Q: What is the target, and how does the starting design sit on it?

A: The target is an ABM domain-containing protein from leotiomyceta: MPEVHIIAIFTPRLGKVERVKELLIAQCREVHEKEDYALRFLVTEQIDVDVPELALFETYTSMDDTDRHLKEPHFLTMSKILAEEDLLSKKTYVARTVTTAGFDLDREFRSQ

The binder is a nanobody with this starting sequence: QVQLQESGGGLVQAGGSLRLSCTVSGRTGSNYYDGWFRQAAGKGREFVAAMTSIGGSTYHTDSVKGRFTISKDSAKNTMYLQMNSLKPEDTAVYYCAHADSIFISLNPDSVDNWGQGTQVTVSS

Predicted complex (target, then binder):
Amino acid sequence: MPEVHIIAIFTPRLGKVERVKELLIAQCREVHEKEDYALRFLVTEQIDVDVPELALFETYTSMDDTDRHLKEPHFLTMSKILAEEDLLSKKTYVARTVTTAGFDLDREFRSQ
Amino acid sequence: QVQLQESGGGLVQAGGSLRLSCTVSGRTGSNYYDGWFRQAAGKGREFVAAMTSIGGSTYHTDSVKGRFTISKDSAKNTMYLQMNSLKPEDTAVYYCAHADSIFISLNPDSVDNWGQGTQVTVSS
């Protein structure tokens, strides 16, 4: 079964960027500690703008593991806080993808 | 595409109960939330409660917490809002809502599909 990537883009409300970053960094630490099936989890921040979006680049061992991640207690807690504190100005973009072709940091070319 | 049909609205005395139903068809993905918004006369649509498709997360706005309960029956493709201890300020048109996101948002602009609405009137 191929690895599955998640691309997610969070758009914080004006004045809420640091709070959203705090939550995502905490989530990243929980994922690193508790989800050995998460192969990559990068929290990145848009540069060159006043109100940055936050882009997550995630990779899981399988499609089932992406669903497993969404059921983790630390994920559910973060999701509740995002809603309760009304931290986002628009719907979070989320895509599940598989590699068609390319290379990563090792520069080993892959296709299919 | 996604179609939502509400039912169960009506007139009720303060302190009474109603259960709203929403039948949902035509979903195209597995990562979504369904929920309820309401619109009082002269106001915008206000978030009431929602439930995610995966993980079963629910969120209820503070003004209804403890009185309203969102639930679903997956076999019937039906979502419910049990409304107890109703107050005159709960009077509104209630809309069921669907969004293609696992992240619940209180903003009505994040909703992808709306039902036509059902009137709930709570008399004092």
């Amino acid at each position: 079964m191929p690895e599955v990537h998640i691309i997610a883009i969070f758009t914080p409300r004006l004045g809420k960027v640091e709070r959203v970053k705090e939550l995502l960094i905490a989530q990243c630490r929980e994922v690193h500690e508790k989800e050995d099936y998460a192969l990559r989890f990068l929290v990145t921040e848009q540069i060159d703008v006043d109100v940055p979006e936050l882009a997550l680049f995630e990779t899981y061992t399988s499609m089932d593991d992406t669903d497993r991640h969404l059921k983790e207690p630390h994920f559910l807690t973060m999701s509740k806080i995002l809603a309760e504190e009304d931290l986002l100005s628009k719907k979070t973009y989320v895509a599940r993808t598989v590699t068609t072709a390319g290379f990563d940091l090792d520069r080993e070319f892959r296709s299919q | 595409q996604v179609q939502l049909q509400e039912s169960g609205g009506g007139l009720v005395q303060a302190g009474g109960s109603l259960r709203l139903s929403c039948t949902v068809s035509g979903r195209t993905g597995s990562n979504y939330y369904d929920g309820w918004f309401r619109q009082a006369a002269g106001k915008g649509r206000e978030f009431v409660a929602a439930m995610t498709s995966i993980g079963g997360s629910t969120y209820h706005t503070d003004s209804v917490k403890g009185r309203f309960t969102i639930s679903k029956d997956s076999a019937k493709n039906t979502m419910y809002l049990q409304m107890n201890s109703l107050k005159p300020e709960d009077t509104a048109v209630y809309y069921c809502a669907h969004a293609d996101s696992i992240f619940i948002s209180l903003n009505p602009d994040s909703v992808d599909n709306w039902g036509q609405g059902t009137q709930v009137t709570v008399s004092s």

All structures and binding outcomes here come from prediction, not measurement. Numbering runs sequentially along each chain. In the binder's CDR3, Phe103 sits among target Phe10, Phe75, Leu82, Thr92 and Val94. Binder Leu106 rests on target Ala83, while binder Ser101 and Asp112 meet target Lys91. From CDR2, Ile54 touches target Leu70 and Tyr59 touches target Glu84.

Q: Binder Ile104, in CDR3, only grazes target Ala83. What does I104Y do?

A: It is expected to enhance affinity greatly, and this mutant becomes the working design. Tyrosine packs on target Lys80 and Ala83, its broad ring probably covering more of the helix surface.

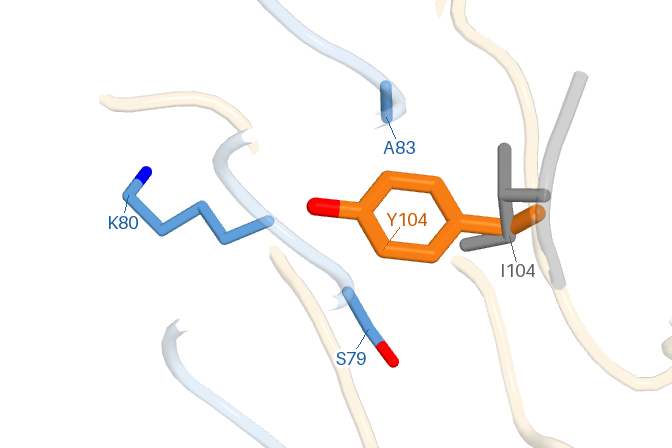
I104Y near target Ser79, Lys80 and Ala83, with the old side chain gray, the new one orange and target residues blue. Only one of the repeated predictions is pictured each time, with dashes for its possible hydrogen bonds; the description keeps to bonds found in a majority of the models.

Q: Binder Tyr59 now lies against target Leu76 and Ser79. How does Y59D fare?

A: Predicted affinity is about unchanged, so tyrosine stays. Aspartate forms a salt bridge with target Lys80 but sits near Glu84, and repulsion and lost packing may cancel the gain.

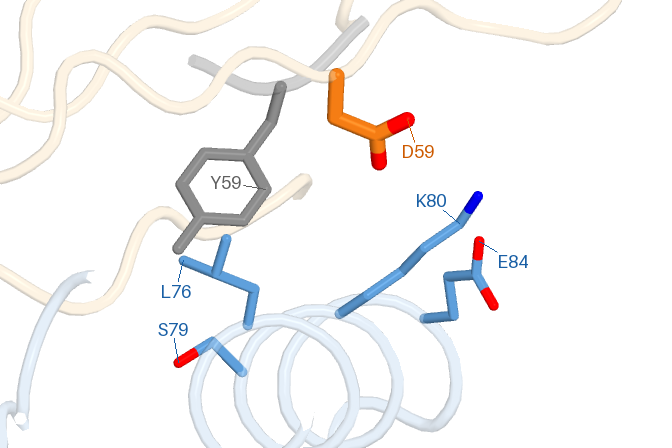
Y59D with target Leu76, Ser79, Lys80 and Glu84.

Q: What about Y33V with S110D? Binder Tyr33, in CDR1, has no stable contact, and Ser110, in CDR3, makes a backbone hydrogen bond to target Lys91.

A: The pair is computed to be strongly unfavorable. Val33 stays off the target, Asp110 merely packs on Lys91, and the binder shifts, breaking the hydrogen bond from its Asn31 to target Val94's backbone. Either substitution could be responsible.

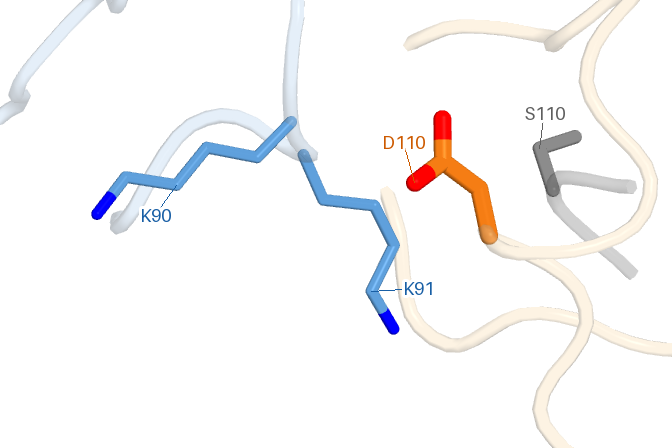
S110D beside target Lys90 and Lys91.

Q: Binder Asp112 forms a salt bridge with target Lys91. What happens with D112Y?

A: Expected affinity falls sharply, and no reliable pose emerges. Tyrosine is bulky and neutral, so the short acid's pairing with lysine probably matters.

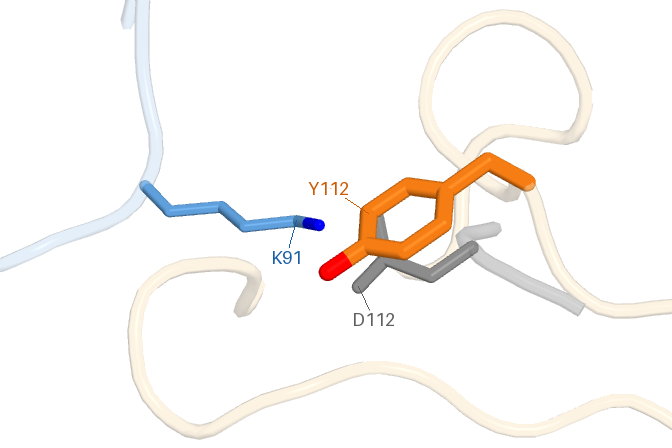
D112Y laid onto the earlier design's pose, by target Lys91.

Q: And S57P with S101K? Binder Ser57, in CDR2, brushes target Leu70, Lys71 and Leu76, while Ser101 packs on Lys91.

A: Together they are computed to be highly unfavorable, leaving the binding mode uncertain. Proline may distort CDR2, or the new lysine may crowd and repel Lys91.

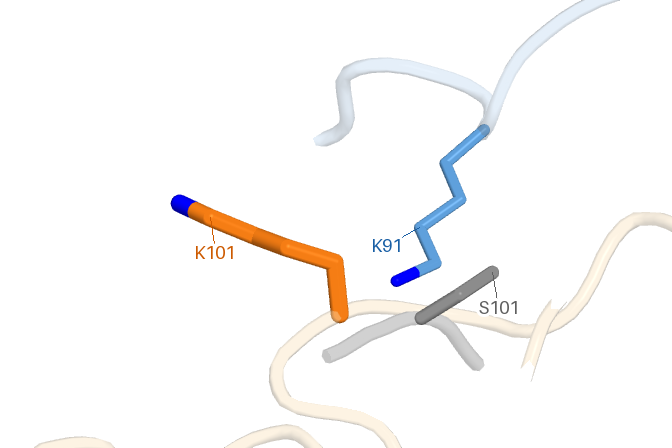
S101K overlaid on the earlier pose, near target Lys91.

Q: Binder Phe103 contacts target Phe10, Phe75, Leu82 and Thr92. What does F103A do?

A: It is expected to reduce affinity severely, and the complex cannot be placed reliably. A methyl group presumably leaves this largely hydrophobic pocket empty.

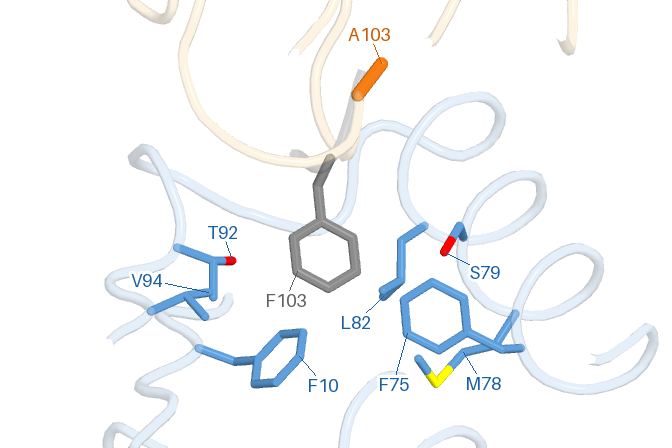
F103A amid target Phe10, Phe75, Met78, Ser79, Leu82, Thr92 and Val94.

Q: How about S105L with D112E? In CDR3, Ser105 skims target Ala83, and Asp112 pairs with target Lys91.

A: This mutant is computed to be very unfavorable, with no dependable pose. Glutamate keeps the charge, so its extra length may spoil the pairing, or leucine may disturb the loop.

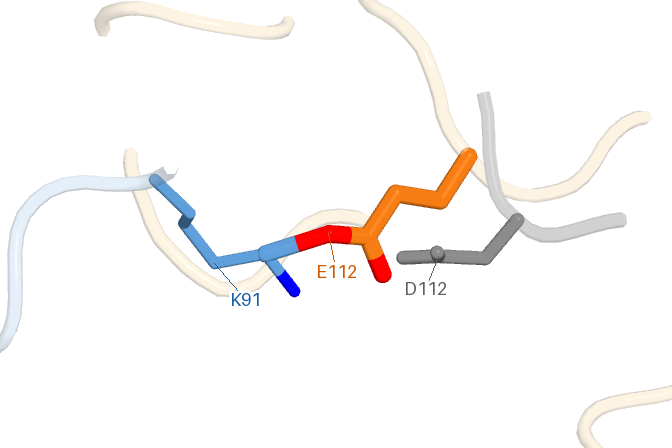
D112E next to target Lys91.

Q: Binder Ser101 rests on target Lys91, and Tyr104 on target Lys80 and Ala83. What comes of S101R with Y104P?

A: A large reduction in affinity is expected. Arg101 still touches Lys91, but Pro104 keeps only Ala83 and the binder shifts. Like charges and the missing ring are both plausible costs.

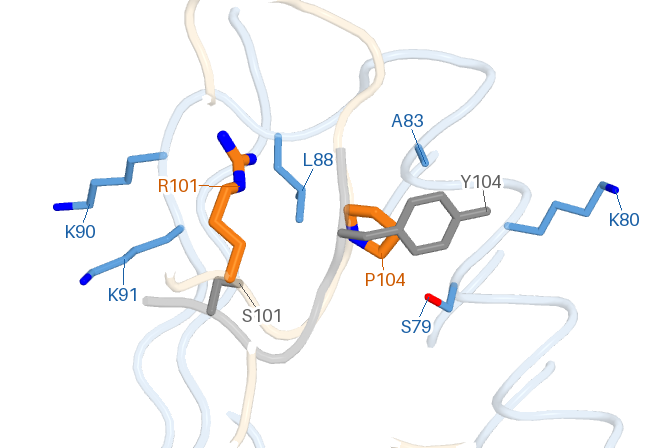
Y104P and S101R with target Ser79, Lys80, Ala83, Leu88, Lys90 and Lys91.

Q: What of Y104F with D112P, replacing the binder's tyrosine on target Lys80 and Ala83 and its acid at Lys91?

A: The combination is computed to be strongly unfavorable. Phe104 packs only on Ala83, and Pro112 loses steady contact with the target. The missing salt bridge is a likely contributor, as with D112Y.

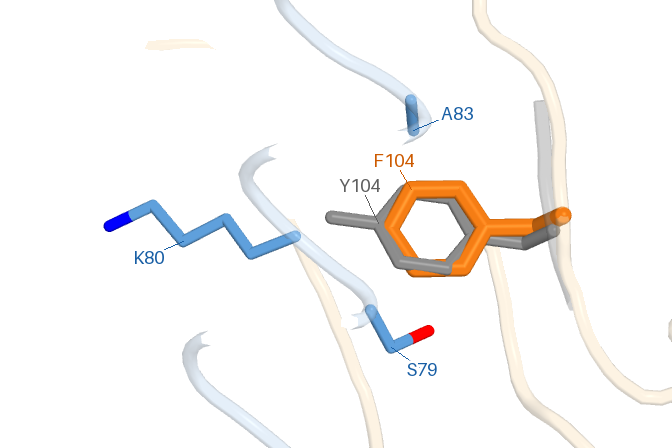
Y104F by target Ser79, Lys80 and Ala83.

Q: Binder Phe103 occupies the pocket, and Leu106 lies on target Ala83 and Glu84. How does F103M with L106F do?

A: Expected affinity drops steeply, and no clear pose forms. Flexible methionine may fill the pocket less well than a flat ring, though Phe106 could also be at fault.

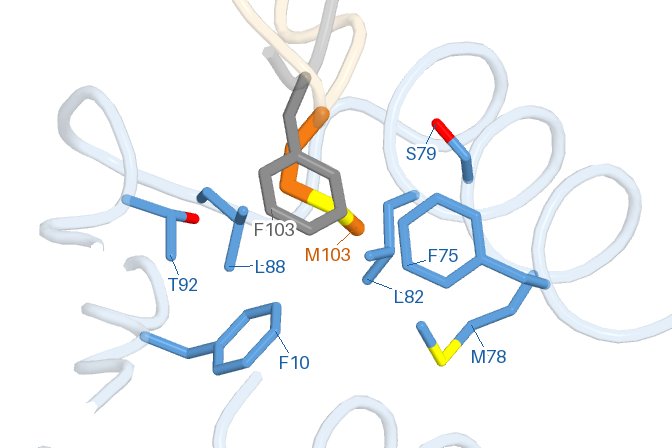
F103M among target Phe10, Phe75, Met78, Ser79, Leu82, Leu88 and Thr92.

Q: And Y59M with N107S? Binder Tyr59 packs on target Leu76 and Ser79, and Asn107, in CDR3, lightly touches target Arg13.

A: They are computed to be unfavorable. Met59 only grazes Leu76, and Ser107 has no lasting contact. Methionine may give up packing without the charge pairing that aspartate offers in return.

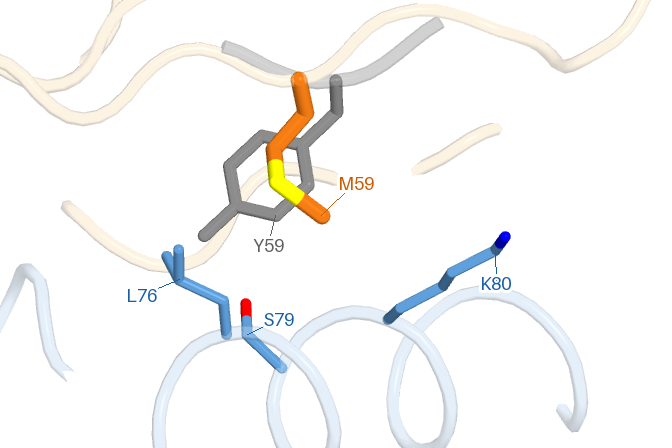
Y59M near target Leu76, Ser79 and Lys80.

Q: In CDR3, Asp100 brushes target Lys91, and Leu106 covers target Ala83 and Glu84. What does D100Q with L106Y give?

A: It is expected to reduce affinity. Both new residues keep those contacts, so the cause is unclear, although binder Asn31 loses its hydrogen bond and a negative charge near Lys91 disappears.

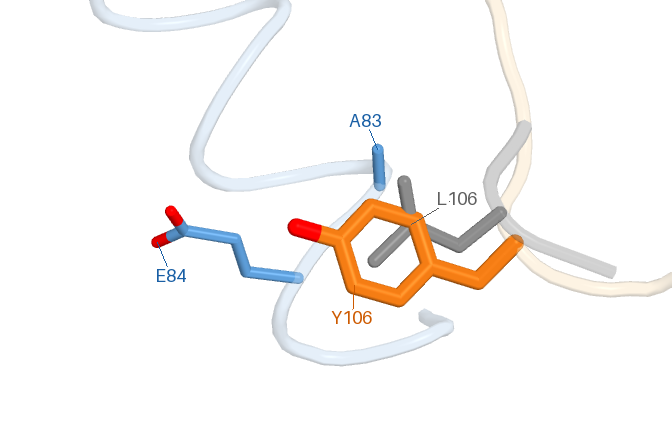
L106Y with target Ala83 and Glu84.

Q: What about Y104W with S105Q, where binder Tyr104 packs on target Lys80 and Ala83 and Ser105 skims Ala83?

A: The computed effect is highly unfavorable, with no trustworthy pose. Both side chains grow, and either might crowd the helix or bend CDR3.

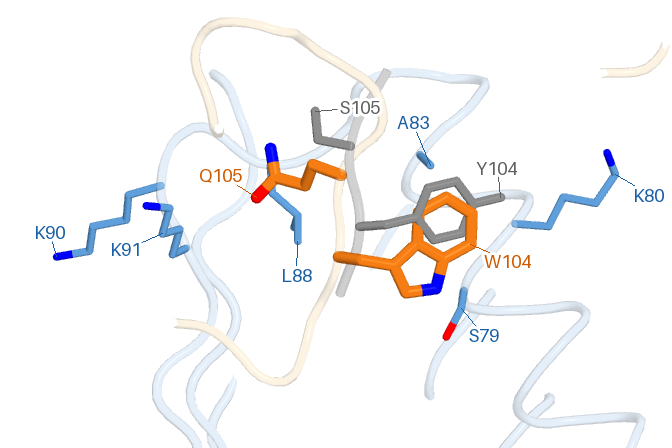
Y104W and S105Q superposed on the earlier pose, with target Ser79, Lys80, Ala83, Leu88, Lys90 and Lys91.

Q: How does Y104F with L106I fare? Binder Tyr104 and Leu106 both touch target Ala83, the former also Lys80 and the latter Glu84.

A: Affinity is expected to fall. Phe104 keeps tyrosine's partners, while Ile106 moves to target Asp86. The lost hydroxyl or isoleucine's different branching could explain it.

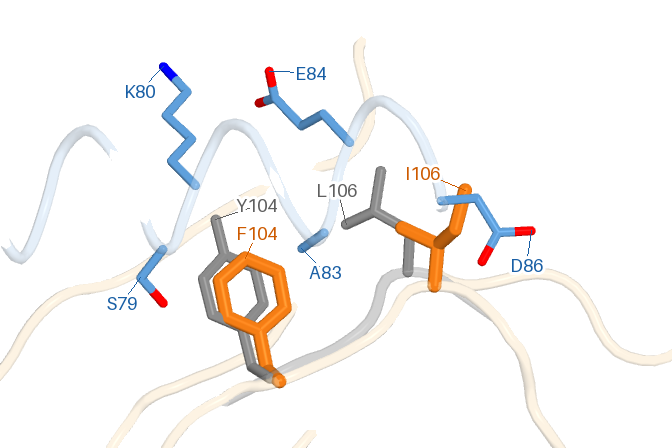
Y104F and L106I beside target Ser79, Lys80, Ala83, Glu84 and Asp86.

Q: What does S101L do alone, at the binder serine against target Lys91?

A: It is computed to be very unfavorable, and the pose becomes uncertain. Leucine is uncharged, so limited room could explain this result and those with lysine and arginine.

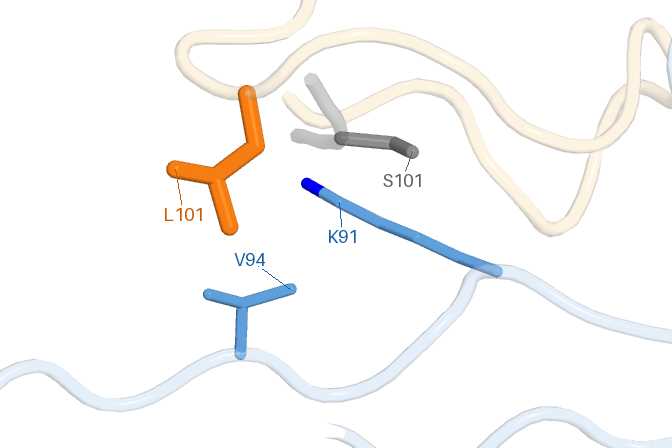
S101L near target Lys91 and Val94.

Q: Binder Ile54 packs on target Asp67, Leu70 and Arg96, and Asp100 grazes Lys91. What happens with I54T and D100E?

A: They are expected to reduce affinity greatly, and no convincing pose results. Threonine offers Leu70 less hydrophobic surface, but the longer acid may contribute too.

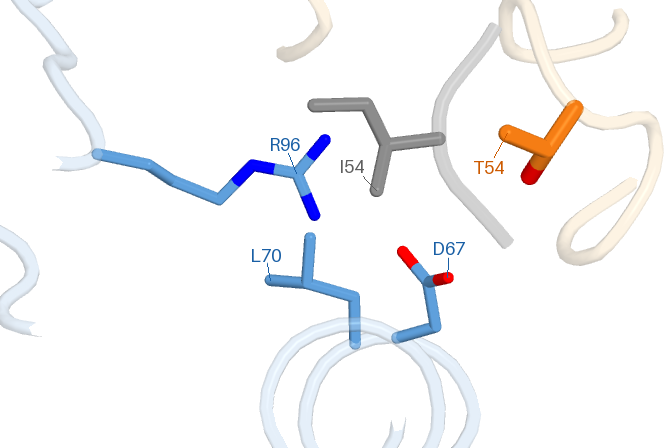
I54T placed on the earlier pose, with target Asp67, Leu70 and Arg96.

Q: And S57L with Y104P? Binder Ser57 brushes target Leu70, Lys71 and Leu76, while Tyr104 lies on Lys80 and Ala83.

A: This pairing is computed to be unfavorable. Leu57 packs on Leu76, but the binder shifts and Pro104 again loses Lys80, which may outweigh the new contact.

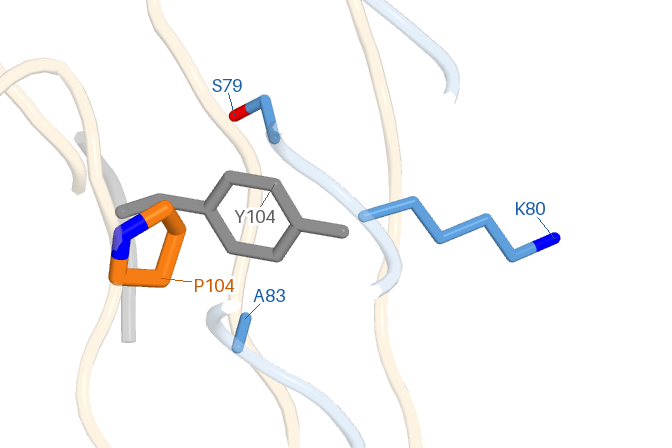
Y104P by target Ser79, Lys80 and Ala83.

Q: In CDR3, Ile102 packs on target Leu70 and Val94, and Asn107 lightly touches target Arg13. What about I102V with N107R?

A: The pair is expected to enhance affinity, and both substitutions join the working design. Val102 packs on target Phe75, and Arg107 forms a salt bridge with Asp86 despite nearby Arg13. The binder shifts: its Ser30 gains a hydrogen bond to target Arg96, while its Phe103 leaves Phe10 and Phe75. The salt bridge plausibly helps, but neither substitution is tested alone.

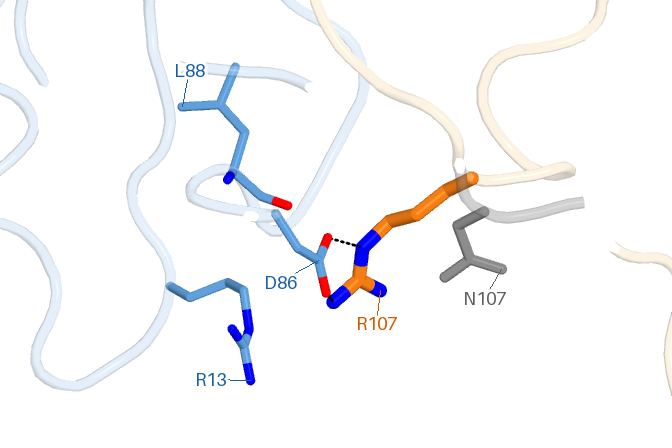
N107R with target Arg13, Asp86 and Leu88.

Q: Binder Ser57 now grazes target Leu76, and Tyr59 grazes Leu76, Ser79 and Lys80. How does S57L with Y59D do?

A: It is computed to be favorable, and both are kept. Leu57 packs on Leu76, Asp59 packs on Lys80 though close to Glu84, and binder Phe103 regains target Phe10 and Phe75 and adds Met78. Leucine may supply helix packing that tyrosine had largely lost, though the credit cannot be divided.

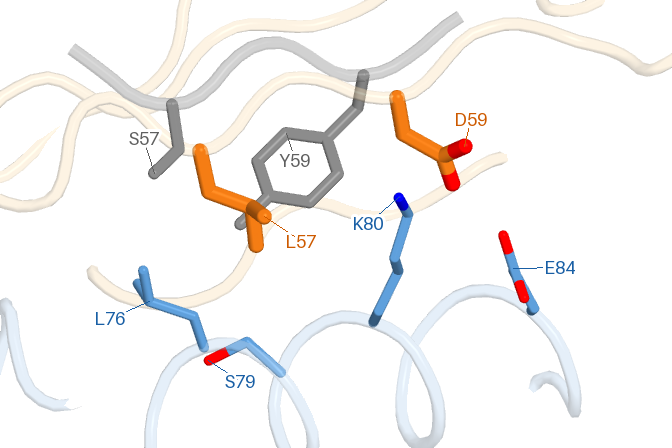
Y59D and S57L with target Leu76, Ser79, Lys80 and Glu84.

Q: Which design comes out best?

A: That last mutant, carrying S57L, Y59D, I102V, I104Y and N107R. It has a confidently predicted interface and far higher expected affinity than the start. Its sequence is: QVQLQESGGGLVQAGGSLRLSCTVSGRTGSNYYDGWFRQAAGKGREFVAAMTSIGGLTDHTDSVKGRFTISKDSAKNTMYLQMNSLKPEDTAVYYCAHADSVFYSLRPDSVDNWGQGTQVTVSS

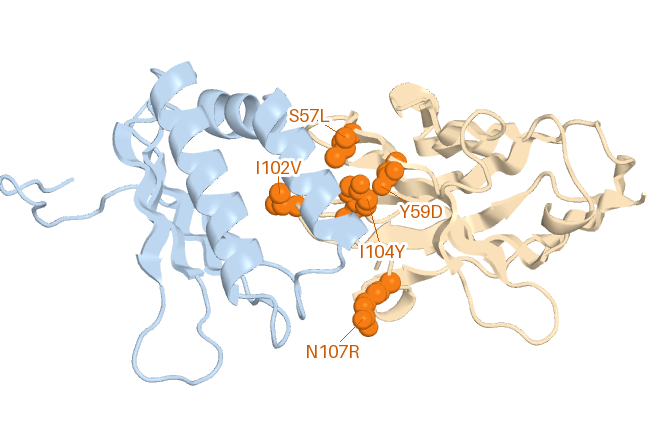
The final complex, target pale blue and binder pale orange, with side chains that differ from the start as orange spheres.

Q: What does this target want from a binder?

A: The predictions favor phenylalanine at binder position 103 for the hydrophobic pocket and tyrosine at 104 against target Lys80 and Ala83. Around target Lys91, they favor a small residue at 101 and aspartate at 112.

With evidence only from paired substitutions, they also favor Ile54, Leu57, Val102 and Leu106 making nonpolar contacts along the target's helices, Arg107 reaching target Asp86, and Asp59 beside target Lys80.

They argue against emptying the pocket, enlarging residue 101 or replacing Asp112, and, less certainly, against proline at 104 or larger side chains at 105.